Client: My target is a DUF1573 domain-containing protein: MNKWIFSLIVGIFFQINAFSQDSTQVIRDTIFAPDAPRITFTSNTFHFGNLKMGNSVSHTFEFTNTGKKDLKILSVQTSCNCTTTLLEKKIIRPGEKGRITVIYTPKPNQKNEQKKVILVISNAINKEELLYMTGFVEP

My starting design is a 63-residue minibinder: QEGKNLFSDEELELISEIHKEMVEYLKELMDEASEQGDKELEEMTEMMWIMINRIMAKILEAQ

What does the site look like?

Consultant: The target offers a greasy helix bearing F6, I9 and F13, strands bearing Q77, V117, L119 and I121, and polar loops around N81 and N109. The binder lays two helices across them. These structures and binding effects are model predictions, so experiments might show something different.

Client: What happens with E24→D, L29→Y and K58→R in the binder?

Consultant: Predicted binding is essentially unchanged, so the starting design remains the current lead. The shorter D24 loses the hydrogen bond to target N81, position 29 still has no steady partner, and R58 only grazes target K127 and E128.

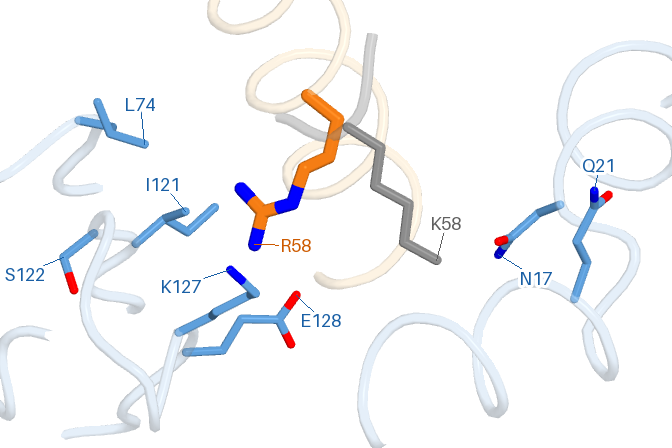
K58→R near target K127 and E128, with the old side chain gray, the new one orange and target residues blue. Each close-up shows one of several predicted models, with close polar atoms joined by dashes; only those that persist from model to model count as bonds in the text.

Client: And K27→I?

Consultant: It is predicted to diminish binding. Isoleucine rests against target S79 and C80, but binder positions 27 and 24 both lose their hydrogen bonds to target N81, apparently a poor trade.

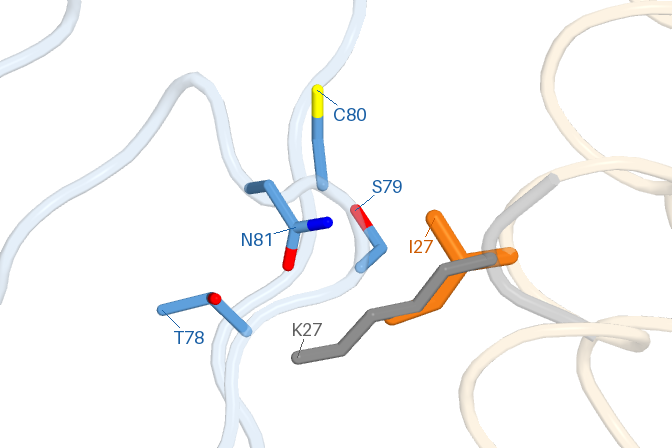
K27→I beside target S79, C80 and N81.

Client: How about I18→D, L29→F and W49→Y?

Consultant: This variant comes out far behind in the prediction, with no reliable placement on the target. Binder W49 had spanned target Q77, T78, S79, V117 and L119, so shrinking it may hurt, though the three effects cannot be separated here.

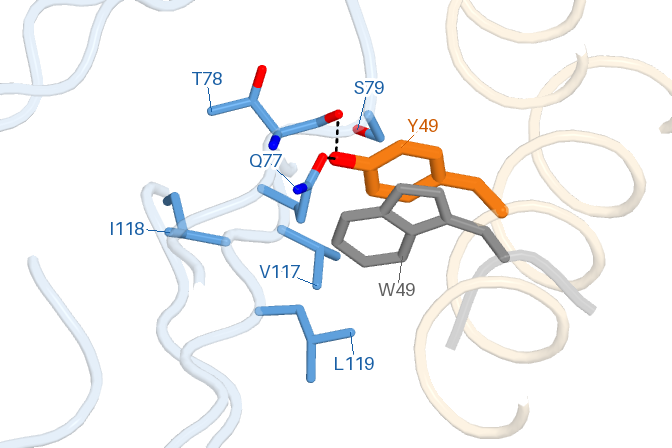
W49→Y among target Q77, S79, V117 and L119.

Client: What does A57→V do?

Consultant: It is predicted to diminish binding sharply. The alanine sat against target I121, and with valine no dependable complex emerges. The contacts don't explain why.

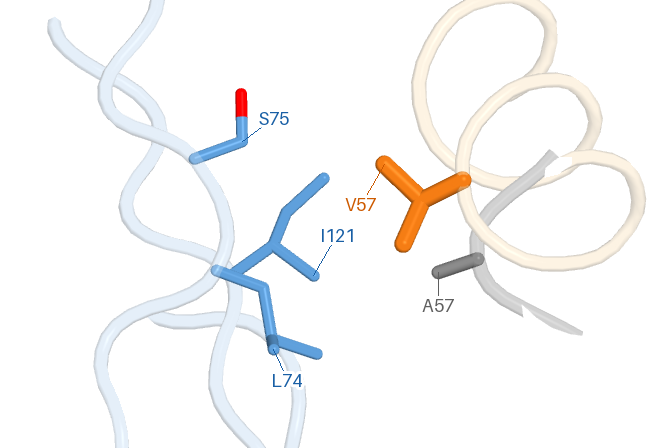
A57→V with target L74, S75 and I121.

Client: What about K27→Y with I59→V?

Consultant: The pair comes out behind in the prediction. Y27 lies along target S79 to N81 and hydrogen-bonds to the target's T78 backbone, while position 59 stays out of contact. Both hydrogen bonds to target N81 disappear again, which may outweigh the gains.

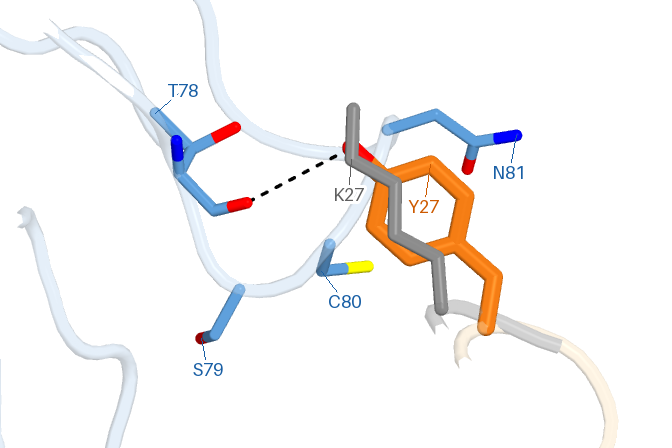
K27→Y beside target T78 through N81.

Client: And E24→L?

Consultant: That substitution is predicted to diminish binding greatly, leaving the binder's placement uncertain. Leucine cannot hydrogen-bond to target N81, but the D24 variant lost that bond harmlessly, so losing the charge or polarity may matter more.

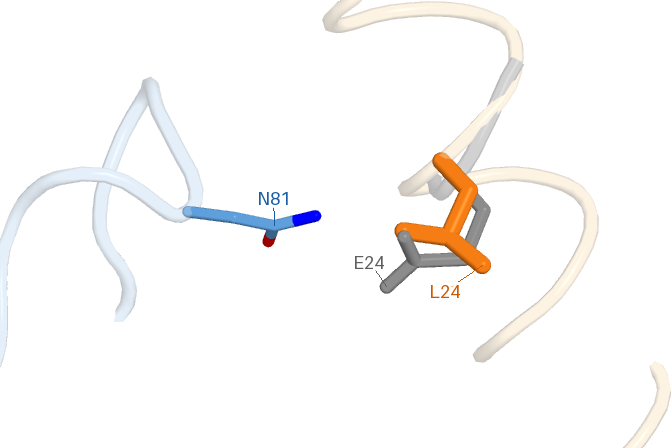
E24→L near target N81.

Client: How does I55→T fare?

Consultant: It comes out far ahead in the prediction and becomes the current lead. Isoleucine leaned on target F13, whereas threonine hydrogen-bonds to target N17. A small hydroxyl-bearing side chain probably suits this polar spot on a greasy helix. The gain comes despite lost salt bridges to target K107 and K127.

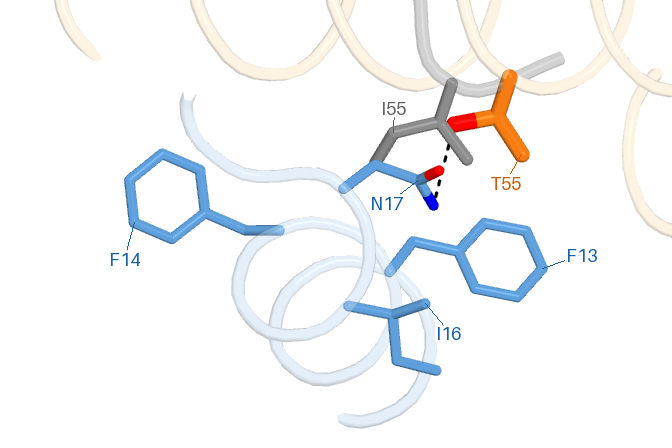
I55→T beside target F13, I16 and N17.

Client: With T55 kept, what about E35→W and A57→K?

Consultant: Together they are predicted to diminish binding severely, and no convincing complex forms. Binder E35 had touched target N109, and A57 target I121. Either larger replacement could be hard to accommodate.

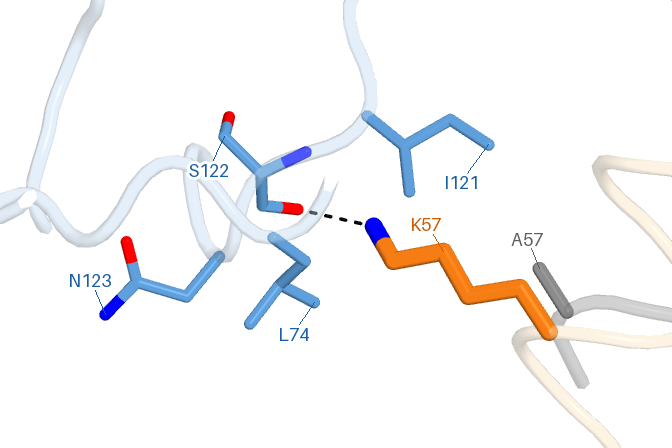
A57→K near target L74 and I121.

Client: And W49→Y by itself?

Consultant: It comes out far behind in the prediction, without a reliable placement. In the current lead, the tryptophan covers the target's strands and hydrogen-bonds to its T78 backbone. Tyrosine probably cannot reproduce that breadth and geometry.

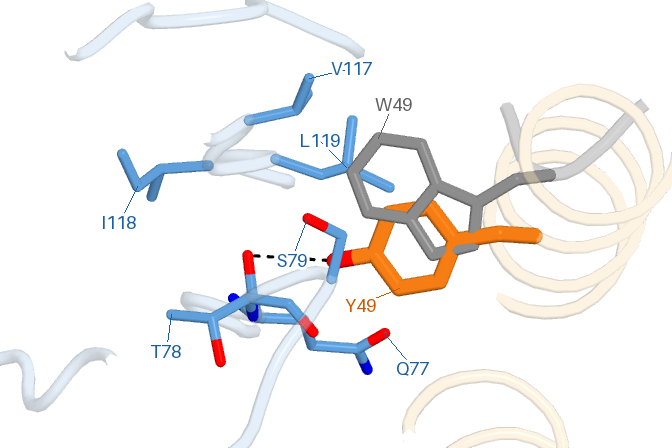
W49→Y with target T78, V117 and L119.

Client: What about K27→D, E35→Y and I50→M?

Consultant: This variant is predicted to diminish binding heavily. The original residues met the target's S79 to N81 loop, N109 and L130, respectively. The new arrangement is too uncertain to single out a cause.

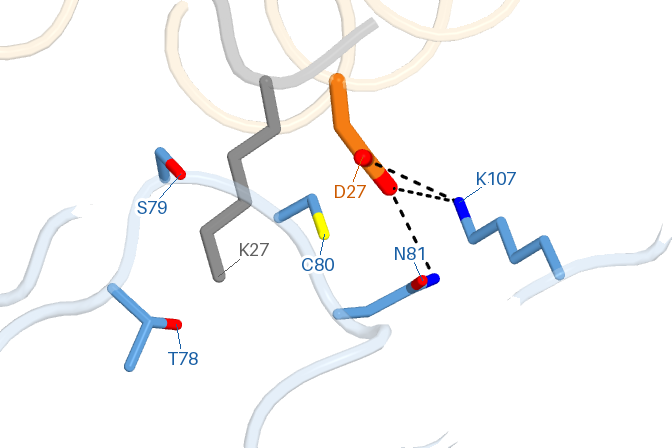
K27→D near target S79, N81 and K107.

Client: How do E24→S, E42→D and I52→L compare?

Consultant: In the prediction they come out far behind. S24 loses target N81, D42 loses a marginal contact with target K115, and L52 still meets target F13. Removing the acid at binder position 24 is again a suspect, though not isolated here.

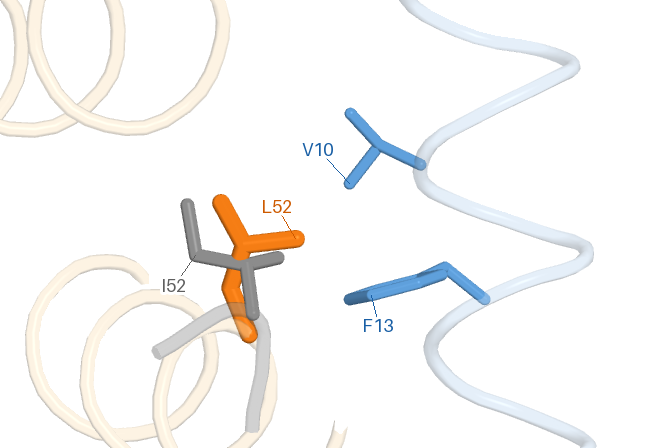
I52→L beside target V10 and F13.

Client: And K27→G with N53→K?

Consultant: They are predicted to diminish binding strongly. Glycine gives up nearly all of lysine's hold on the target's S79 to N81 loop, while K53 keeps target Q77 but loses L119. The binder shifts, perhaps for want of those anchors.

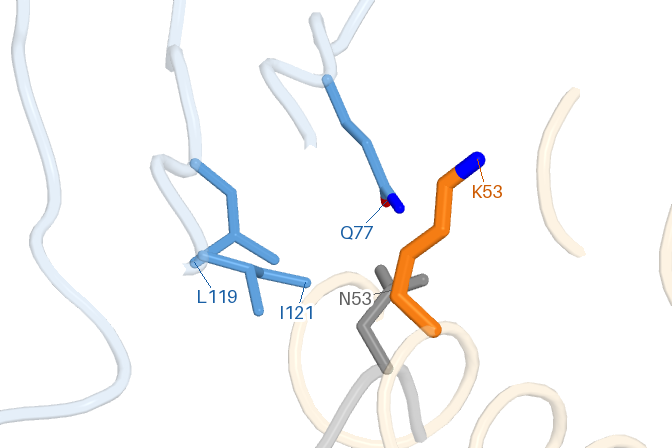
N53→K with target Q77, L119 and I121.

Client: What do W49→L and R54→L do?

Consultant: That variant comes out far behind in the prediction, with no trustworthy bound structure. It removes both the broad tryptophan ring and the arginine's salt bridge to target E128, and leucine can supply neither.

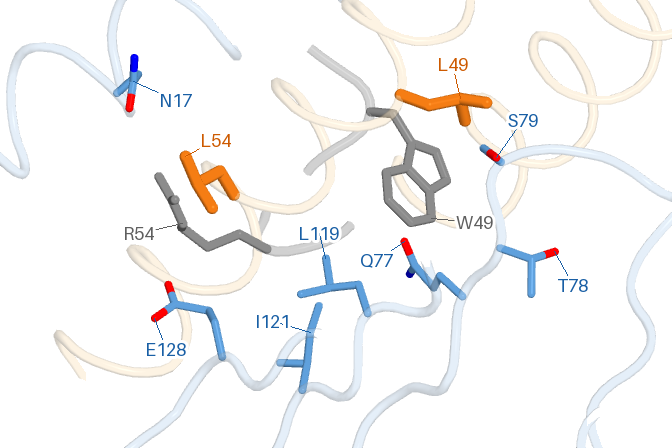
W49→L and R54→L near target Q77, L119 and E128.

Client: How about E35→K?

Consultant: It is predicted to diminish binding greatly. Both side chains touch target N109, so the contacts don't explain it. Repulsion from nearby target lysines such as K111 is one possibility.

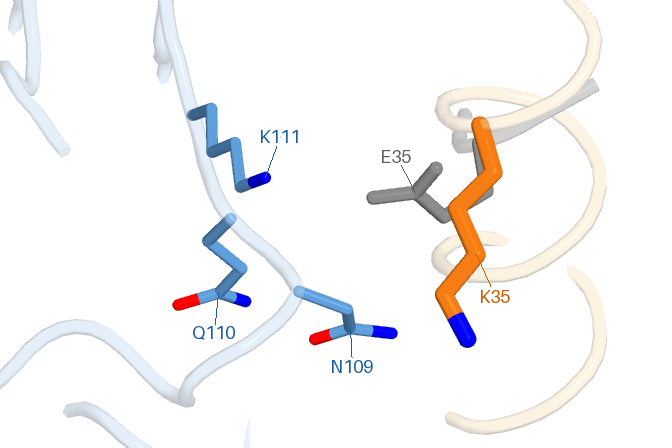
E35→K beside target N109, Q110 and K111.

Client: And E35→Q with A57→V?

Consultant: This pair is predicted to boost binding, and both join T55 in the current lead. Q35 moves from target N109 to Q110 and hydrogen-bonds to target Q114, while V57 reaches target L74 as well as I121. Valine alone fared very poorly in the starting design, so its effect seems to depend on context, perhaps on T55 or Q35.

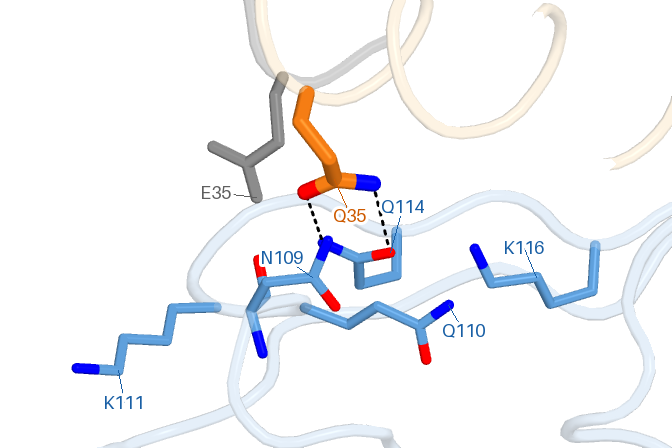
E35→Q near target N109, Q110 and Q114.

Client: What about L6→P, Y25→F and S34→E?

Consultant: The variant comes out ahead in the prediction, so all three enter the current lead. Previously without steady partners, position 25 now nestles against target M1 and F6, and position 34 hydrogen-bonds to the target's K115 backbone. E34 also takes over from binder D31 in a salt bridge with target K116. Position 6 stays off the interface. Both new patches make chemical sense, but neither can claim the credit alone.

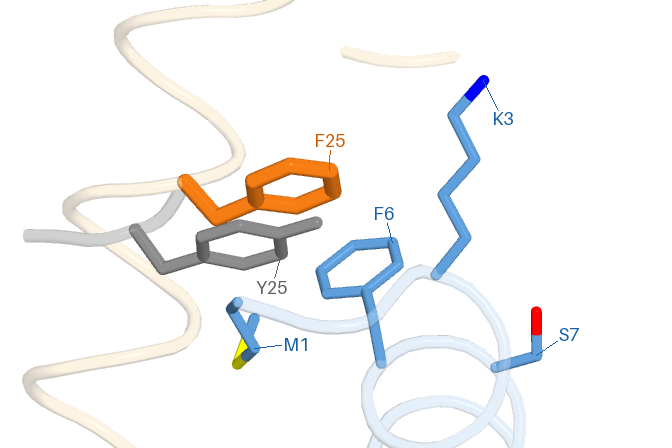
Y25→F beside target M1 and F6.

Client: How does E46→L fare?

Consultant: It comes out about level in the prediction and is not kept. A salt bridge with target K115 gives way to hydrophobic contact with target V117, seemingly an even exchange.

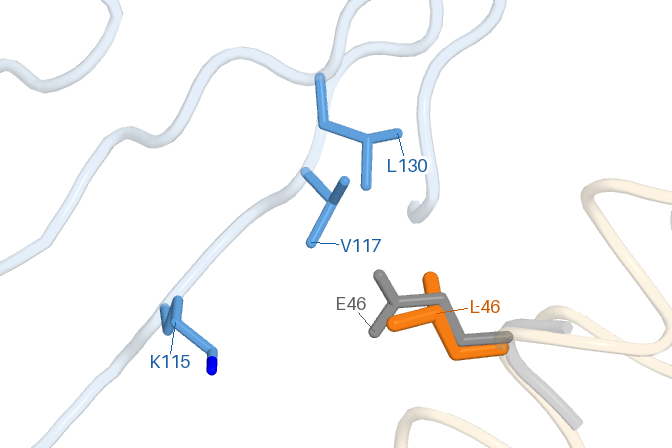
E46→L with target K115, V117 and L130.

Client: And Q1→N with E2→N?

Consultant: Predicted binding hardly moves, and the current lead stands. These binder loop positions have no lasting contact with the target before or after.

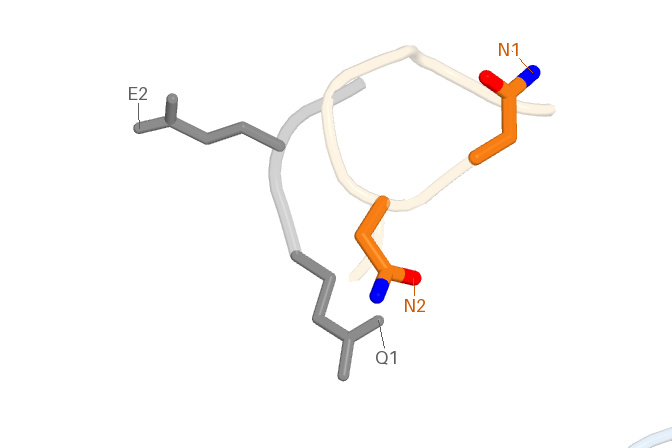
Q1→N and E2→N, with the old binder laid onto the new pose and no target residue close enough to draw.

Client: What does V23→A do?

Consultant: It is predicted to diminish binding. Neither side chain holds onto the target, yet the binder shifts. Valine may support the binder's own fold, though the contacts leave that open.

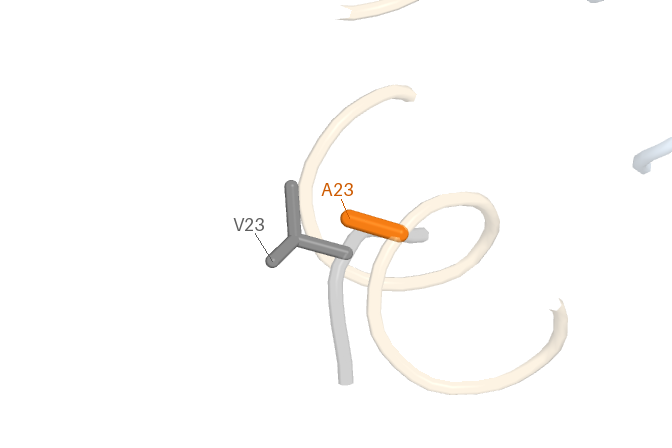
V23→A, with no target residue close enough to draw.

Client: Which design is best overall?

Consultant: The one carrying L6→P, Y25→F, S34→E, E35→Q, I55→T and A57→V. It comes out far ahead of the start in the prediction, with a confidently modelled interface. Its sequence is: QEGKNPFSDEELELISEIHKEMVEFLKELMDEAEQQGDKELEEMTEMMWIMINRTMVKILEAQ

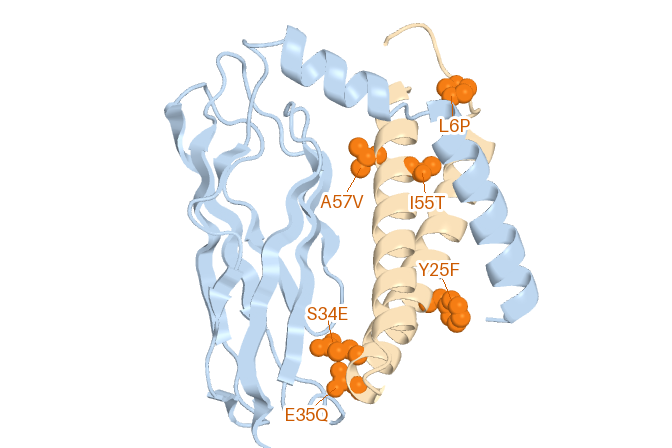
The final complex, with the target pale blue, the binder pale orange and side chains that differ from the start as orange spheres.

Client: So what does this target want from a binder?

Consultant: The predictions favor tryptophan at binder position 49, spread across the target's strands, and small, polar threonine at 55, facing target N17. Single substitutions support both. They also favor an acid at 24 and lysine at 27, beside target N81.

On the target's greasy helix, the best design places hydrophobic M22, F25, M51 and I52. Elsewhere it pairs E34 with target K116, Q35 with target Q114, R54 with target E128, and V57 with target L74 and I121. Support for these comes only from contacts or combined substitutions. Binder position 46 accepts either glutamate or leucine.

The predictions argue against smaller side chains at binder position 49, leucine at 24, trading the N81 hydrogen bond for packing at 27, lysine at 35, and trimming V23. Enlarging position 57 calls for caution, since valine was favored only alongside other changes.